# Mutating a minibinder against a Mur ligase domain

The target was a Mur ligase N-terminal catalytic domain-containing protein from Bacteroidota.

Target sequence: MEFNAIKKIYFIGIGGIGMSALARYFTLHGAEVHGYDRTETDLTRALAAEGMHVHYTDDVNLIPEGVDLVVWTPAVP

Starting binder sequence: EYRVSVLNKDGEEFTFDIPNADEELQDLAVVAFAILVSGFISKELSREEKRKEIIEILKEVFPDADEELIEEIADQVLDKLEQ

Predicted structure:
Amino acid sequence: MEFNAIKKIYFIGIGGIGMSALARYFTLHGAEVHGYDRTETDLTRALAAEGMHVHYTDDVNLIPEGVDLVVWTPAVP
Amino acid sequence: EYRVSVLNKDGEEFTFDIPNADEELQDLAVVAFAILVSGFISKELSREEKRKEIIEILKEVFPDADEELIEEIADQVLDKLEQ
């Protein structure tokens, strides 16, 4: 493990294939993963079953405190 | 045309734009960029050591991806971050 500096990560769009792959990677390496996606899918439910904290409401109050990293991608340029 | 953004705990925001990306390029670039800017890989490592680490991680995350594409993305992201 390279650093202990990244313990809590928040993803916007966690249900995208690239985002979910990264979320799983961090989860496997011991990080606490939280995420938002507009749409509940089989994939986002699988992420939740793997121990990730996924929510589907665009509400800034649902963003956890103490986040070390936020990762997001706009859907279009 | 495709953008990934990372905000670290120090309030630094990093953005990487991926023009003409197909889905596989997007996925590779997202993972490579986020890993490198997050500080997950020690910044005290040489560029070559960082390159080796990120290539290994990309192969772990995307085991079916073309190895030459992985190496190309790793180099592009490292070049961007070292400017």

All structures and effects on binding described here were computed, and none was measured.

## Round 1: Y2->W, N8->Q, D27->N, V31->M

In the binder's first strand, Y2 hydrogen-bonded to and lay against target T73, while N8 grazed target D68 and L69. In its first helix, D27 touched target I17 and G18, hydrogen-bonding to the G18 backbone, and V31 met target L22.

Together, the mutations were predicted to impair binding, and the starting design remained the parent sequence. The variant could not be placed reliably on the target, so there were no new contacts from which to identify a culprit.

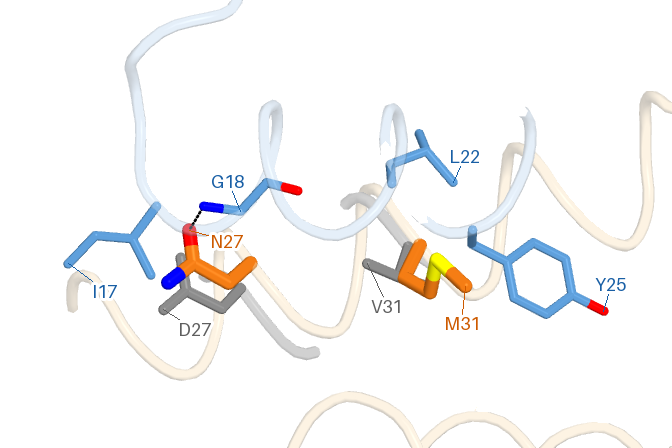
D27->N and V31->M near target I17, G18, L22 and Y25, with old side chains in gray, new ones in orange and target residues in blue. In every panel, a dashed line is a polar contact in that particular model; a bond that most other predictions lack is treated as absent in the text.

## Round 2: S5->G, L7->R

Binder S5 and L7 paired through backbone hydrogen bonds with W72 and V70 of a target strand, and both leaned on W72.

This pair was expected to enhance affinity and became part of the parent sequence. G5 and R7 kept the backbone bonds but gave up the packing against W72. The contacts did not explain the gain, though they suggested that strand pairing mattered more here than those side chains.

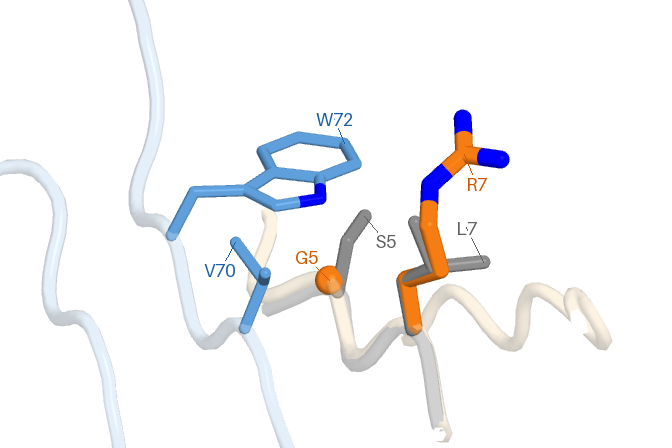
S5->G and L7->R beside target V70 and W72.

## Round 3: G5->F, V30->I

Binder G5 held target W72 through the backbone alone, and V30, in the first helix, rested against target M19.

Binding was predicted to be impaired, and neither mutation was kept. F5 retained the pairing and added packing with target W72 and P74, while binder Y2 and R3 gained contacts with target A75 and T73. However, I30 only brushed M19, and binder I35 lost target Y25 and F26. The gains along the strand may have come at the expense of the helix's fit.

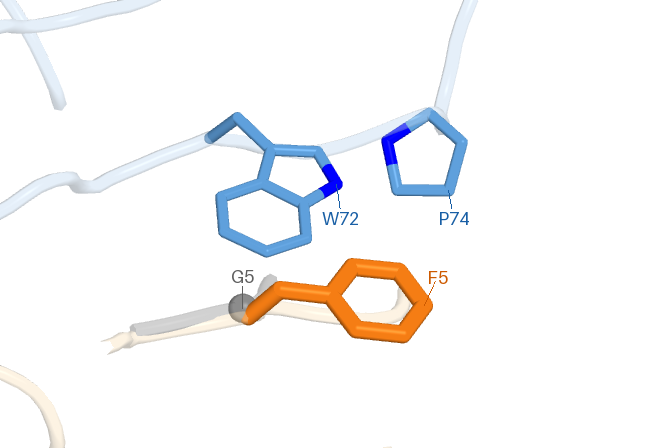
G5->F with target W72 and P74.

## Round 4: R7->K, F62->Y

Binder R7 was paired with the backbone of target V70, and F62, in the loop after the second helix, touched target A21.

The expected result was reduced affinity, so the parent sequence stood. K7 kept the pairing and reached target W72, and Y62 still met A21. Elsewhere, binder I35 again lost target Y25 and F26, and binder F40 lost target I6. That thinner hydrophobic packing was a plausible cause, though it could not be traced to either mutation.

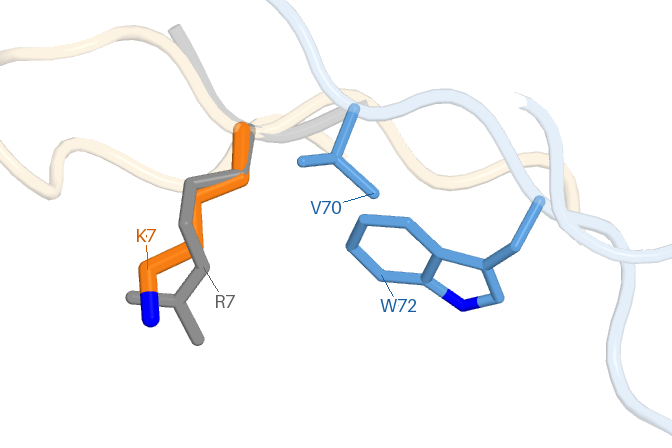
R7->K next to target V70 and W72.

## Round 5: Y2->F, V30->I

In the parent sequence, binder Y2 only skimmed target P74, and V30 lay against target M19.

These mutations were predicted to improve binding, and both were carried forward. F2 settled against target T73, and I30 spread over target G18, M19 and T73. Binder A34 and F40 picked up target V71 and H29, although binder E60 lost its contacts with target Y25 and H29. Isoleucine's extra carbon probably filled the space better here, but V30->I had also been in round 3, so any benefit seemed to depend on the accompanying mutation.

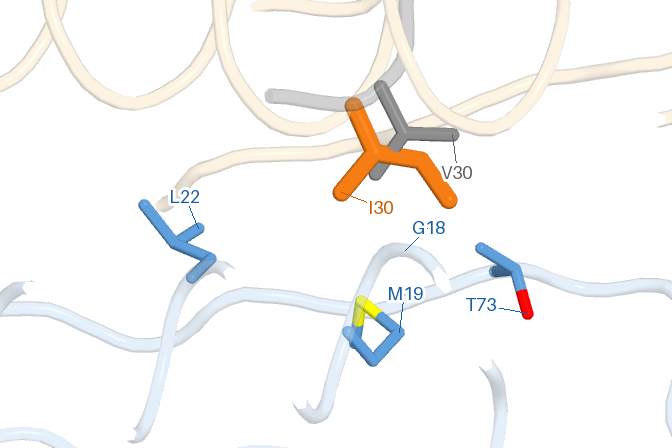
V30->I among target G18, M19, L22 and T73.

## Round 6: I35->V, V61->A

Binder I35, in the first helix, touched target L22, Y25 and F26. Binder V61, in the second, touched A21 and Y25 on the same target helix.

Shortening both was expected to reduce affinity, and the variant was dropped. V35 scarcely reached L22, A61 made no lasting contact, and binder A34 lost target V71. Binder E60 regained Y25, but the smaller side chains probably left too much of this hydrophobic surface uncovered.

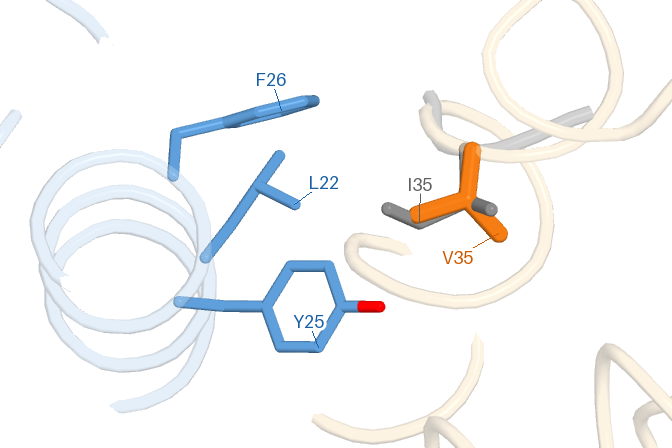
I35->V facing target L22, Y25 and F26.

## Round 7: E23->R, I35->Y

Binder E23, in the first helix, had no persistent target contact, whereas I35 spanned target L22, Y25 and F26.

The prediction was impaired binding, which left the parent sequence in place. R23 stayed clear of the target, and Y35 touched only Y25. Binder S38 lost target L69 and binder V61 lost Y25, although binder T15 gained target W72. Taken with round 6, this suggested that position 35 needed isoleucine's shape, with valine too short and tyrosine too bulky, though neither was tested alone.

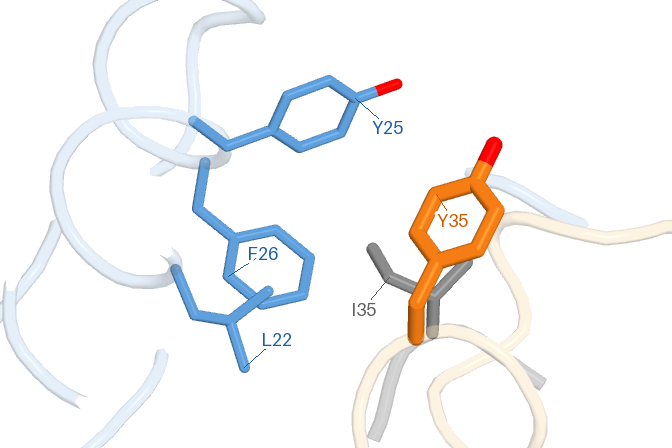
I35->Y against target L22, Y25 and F26.

## Round 8: R7->L, E13->L, L69->N, L81->I

Binder R7 paired with target V70 and now also touched target W72, as did E13 from the binder's second strand. The binder's own L69 and L81, in its third helix, were away from the interface.

Predicted affinity hardly moved, and none of the mutations was retained. L7 kept the backbone bond without the W72 contact, L13 lay against W72, and N69 and I81 remained out of contact. More hydrophobic side chains near this tryptophan apparently offered little.

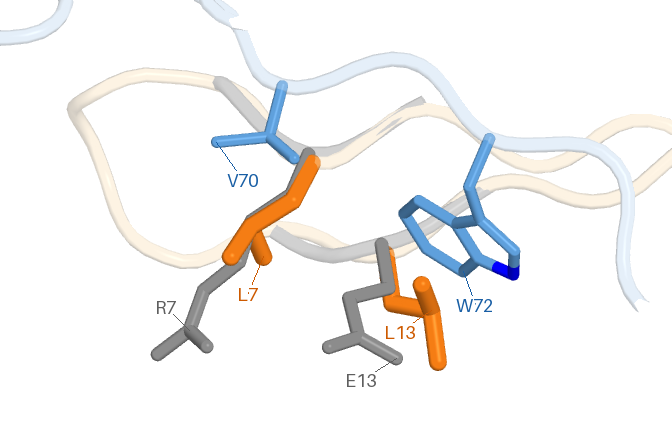
R7->L and E13->L near target V70 and W72.

## Round 9: G5->F, D27->N, A34->G, F40->M

Binder G5 paired with target W72. In the first helix, D27 touched target I17 and G18 and hydrogen-bonded to the G18 backbone, while A34 met target V71. In the following loop, F40 lay among target F3, Y25, F26 and H29.

The combination was predicted to improve binding and became the new parent sequence. F5 added packing with W72 and target P74, N27 preserved the aspartate's contacts without its charge, and flexible M40 kept the same aromatic neighbours. G34 only grazed target L22 and F26. Binder S38 traded target L69 for F26, and binder V61 lost target A21.

Removing the methyl at position 34 may have let the helix settle differently, but no single mutation could be credited. Indeed, G5->F and D27->N had each appeared in a rejected variant.

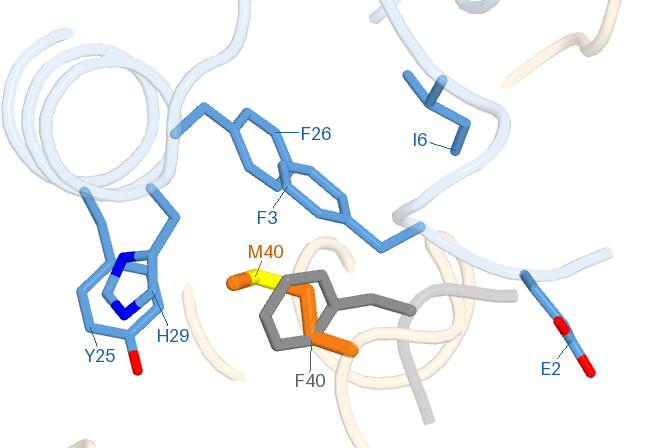
F40->M surrounded by target E2, F3, I6, Y25, F26 and H29.

## Round 10: N8->L, E68->K

Binder N8, in the first strand, rested against target M1, and binder E68, in the third helix, had no stable target contact.

Binding was predicted to stay much the same, and so the parent sequence was kept. L8 touched target L69 in place of M1, while K68 stayed off the interface. One contact had perhaps simply replaced another of similar value.

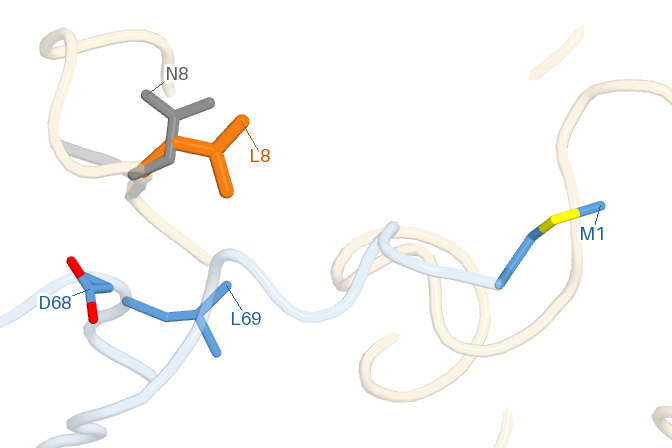
N8->L near target M1, D68 and L69.

## Round 11: E67->K, E68->K

Neither of these glutamates in the binder's third helix made sustained contact with the target.

Reversing both charges was expected to leave affinity essentially unchanged, and the lysines were not adopted. They made no lasting contacts either, presumably being too distant for their charge to matter much.

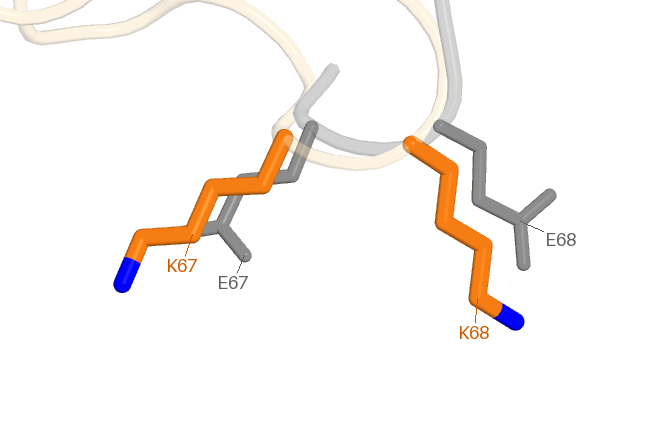
E67->K and E68->K, with no target residue close enough to be drawn.

## Round 12: F2->P, V4->A

Both sites lay in the binder's first strand, where F2 by now only brushed target T73 and V4 lightly touched target V71 and W72.

The pair was predicted to impair binding severely and was discarded. P2 grazed target A75, and A4 grazed W72 and T73. Exchanging such faint contacts could hardly explain so large an effect. More likely the strand itself suffered, since proline lacks a backbone amide hydrogen and alanine favors strands less than valine does.

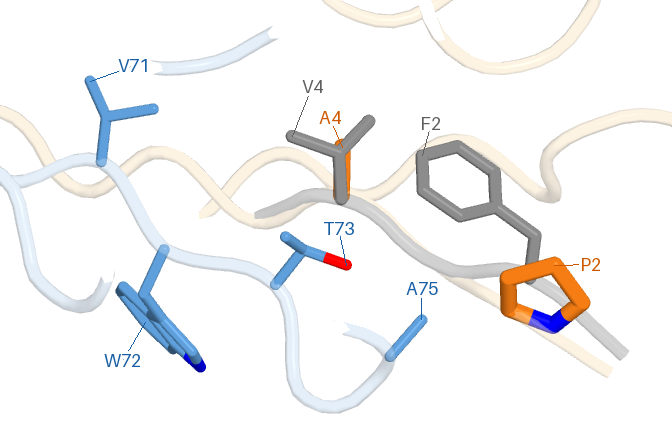
F2->P and V4->A along target V71, W72, T73 and A75.

## Round 13: I30->D, V31->I

In the binder's first helix, I30 covered target G18, M19 and L22, and V31 also pressed against L22.

Affinity was expected to fall sharply, and the parent sequence was retained. No reliable arrangement of the complex emerged. Burying aspartate's charge against a nonpolar surface was the likeliest cause. Crowding at position 31 could also have contributed, since the variant with methionine there in round 1 had likewise lacked a dependable pose.

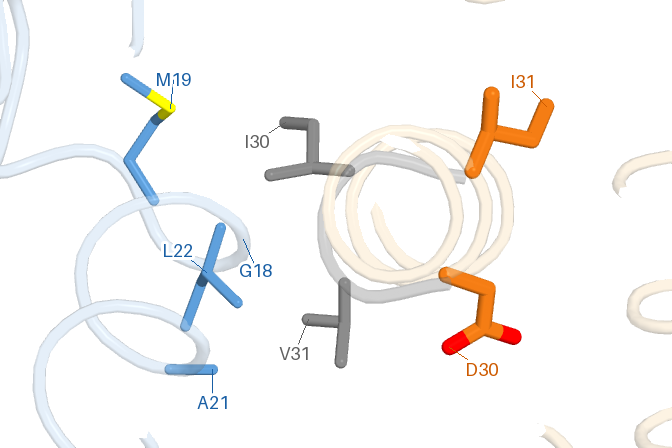
I30->D and V31->I laid onto the parent sequence's pose, with target G18, M19, A21 and L22.

## Round 14: R7->V, K9->E

Binder R7 paired with target V70. K9, in the loop just after the strand, lay against target D68 and made both a backbone hydrogen bond and a salt bridge with it.

These mutations were predicted to impair binding and went no further. The backbone bonds survived at both sites, but E9 put a negative charge next to D68, and binder V61 lost target Y25. Turning attraction into repulsion was the probable cause, particularly as the variant with leucine at position 7 had been tolerated in round 8.

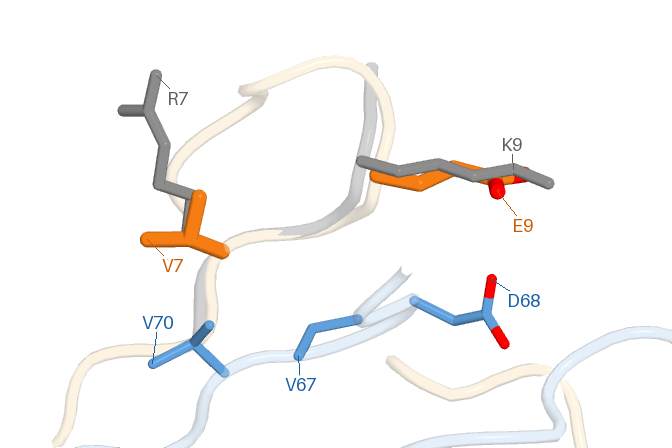
R7->V and K9->E beside target V67, D68 and V70.

## Round 15: F5->Y, N8->E

Binder F5 paired with target W72 and lay against W72 and P74, while binder N8 touched target M1.

No appreciable change in affinity was expected, and the parent sequence stayed. Y5 and E8 reproduced the old contacts, suggesting that these sites could accommodate a hydroxyl and a negative charge, respectively.

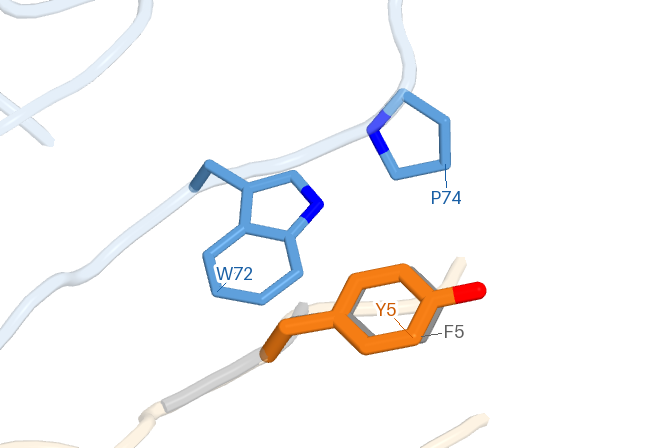
F5->Y over target W72 and P74.

## Round 16: F5->L, M40->R

Binder F5 covered target W72 and P74, and binder M40 sat among target F3, Y25, F26 and H29.

The effect on predicted binding was negligible, so neither mutation was taken up. L5 kept the phenylalanine's contacts. R40 held F26 and H29 but lost F3 and Y25, and binder V61 also lost Y25. Arginine's long side chain may have partly stood in for methionine, though the contacts did not show why these losses cost so little.

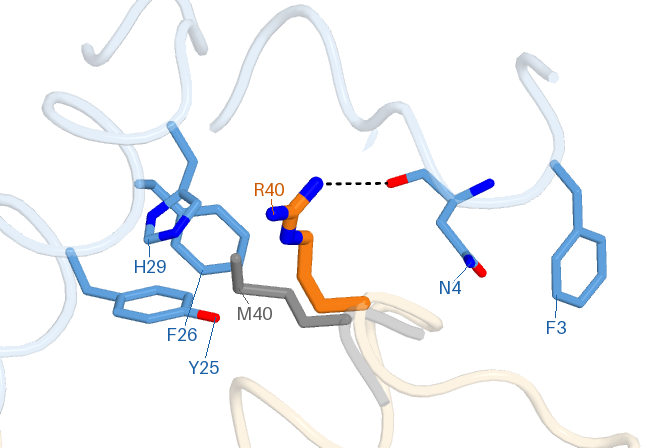
M40->R near target F3, N4, Y25, F26 and H29.

## Round 17: E1->D, F5->Y

E1, at the binder's N terminus, had no consistent target contact, and F5 rested on target W72 and P74.

Expected affinity was again about level with that of the parent sequence, which was kept. D1 remained free of the target, and Y5 matched phenylalanine's contacts as in round 15, so the hydroxyl seemed to add nothing.

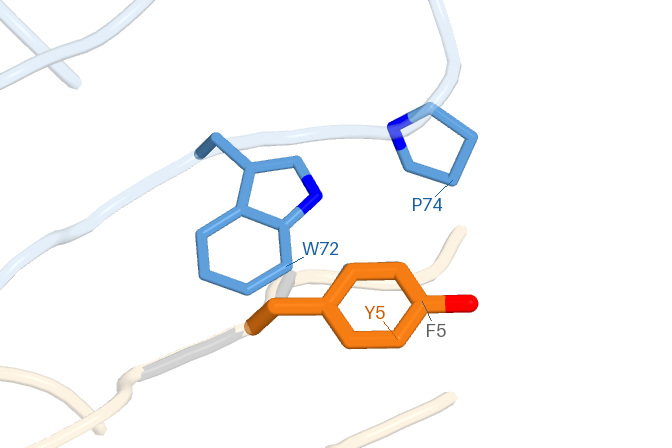
F5->Y alongside target W72 and P74.

## Round 18: F5->N, F14->Y

Binder F5 met target W72 and P74, whereas F14, in the second strand, did not regularly touch the target.

The mutations were predicted to make little difference to binding and were set aside. N5 lost P74 but kept the pairing and packing with W72 and added a hydrogen bond to its backbone. Y14 stayed out of contact. The new bond may have offset the lost packing, or the side chain at position 5 may have mattered little.

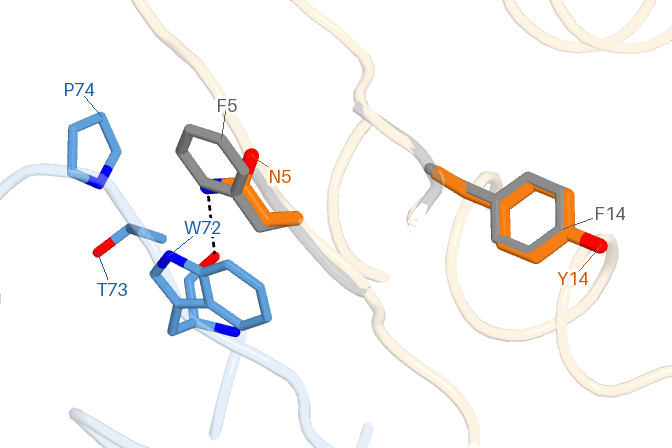
F5->N and F14->Y with target W72, T73 and P74.

## Round 19: V4->I, R7->F

Binder V4 made glancing contact with target V71 and W72, and R7 paired with the backbone of target V70.

Affinity was expected to remain about the same, and the parent sequence was unchanged. I4 reached target T73, while F7 kept the pairing and lay against V70 and W72. The extra packing brought no evident benefit, consistent with a strand held mainly by its backbone.

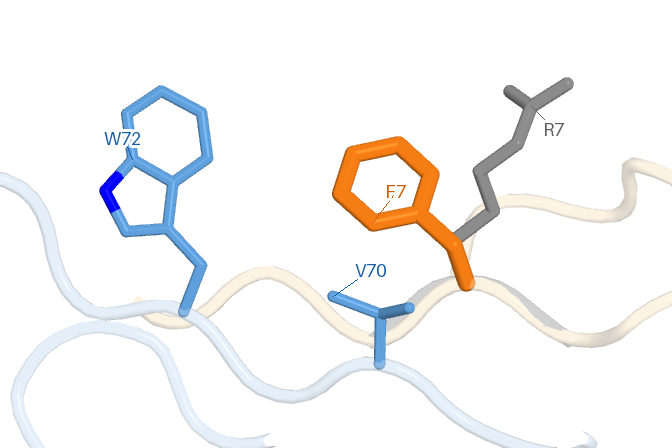
R7->F against target V70 and W72.

## The overall best design

The best design was the parent sequence from round 9, which differed from the start by Y2->F, S5->F, L7->R, D27->N, V30->I, A34->G and F40->M. It was predicted to bind far better than the starting design, with a confidently modelled interface.

Final binder sequence: EFRVFVRNKDGEEFTFDIPNADEELQNLAIVAFGILVSGMISKELSREEKRKEIIEILKEVFPDADEELIEEIADQVLDKLEQ

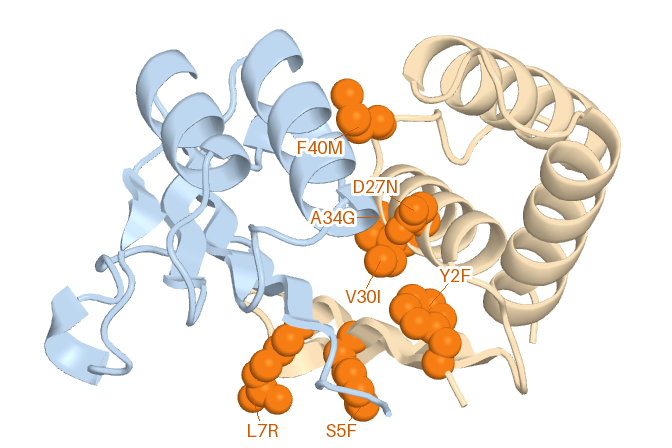
The whole final complex, with the target in pale blue, the binder in pale orange and side chains that differ from the start as orange spheres.

## What this target wants from a binder

The predictions favored a binder strand paired with the target's strand, with backbone hydrogen bonds from binder positions 5, 7 and 9 to target W72, V70 and D68, and binder V6 against target L69 and V71. Side chains at positions 5, 7 and 8 could vary considerably, whereas position 9 appeared to need a positive charge opposite D68.

They also favored closely fitted hydrophobic side chains over the target helix. Binder I30 covered target G18, M19 and L22, V31 met L22, and I35 bridged L22 and Y25. Binder I57 and V61 added cover on Y25, and F62 on A21. At one end of this surface, polar N27 hydrogen-bonded to the target G18 backbone. At the other, binder S38 bonded to the backbone of target F3, and M40 lay among target F3, Y25, F26 and H29, where arginine was also tolerated.

Although mutations were never tested singly, the predictions argued most strongly against aspartate at binder position 30 and against proline and alanine together at positions 2 and 4. They also disfavored variants with a negative charge at 9, a larger residue at 31, valine or tyrosine at 35, or alanine at 61. Changes in the binder's third helix offered no predicted gain.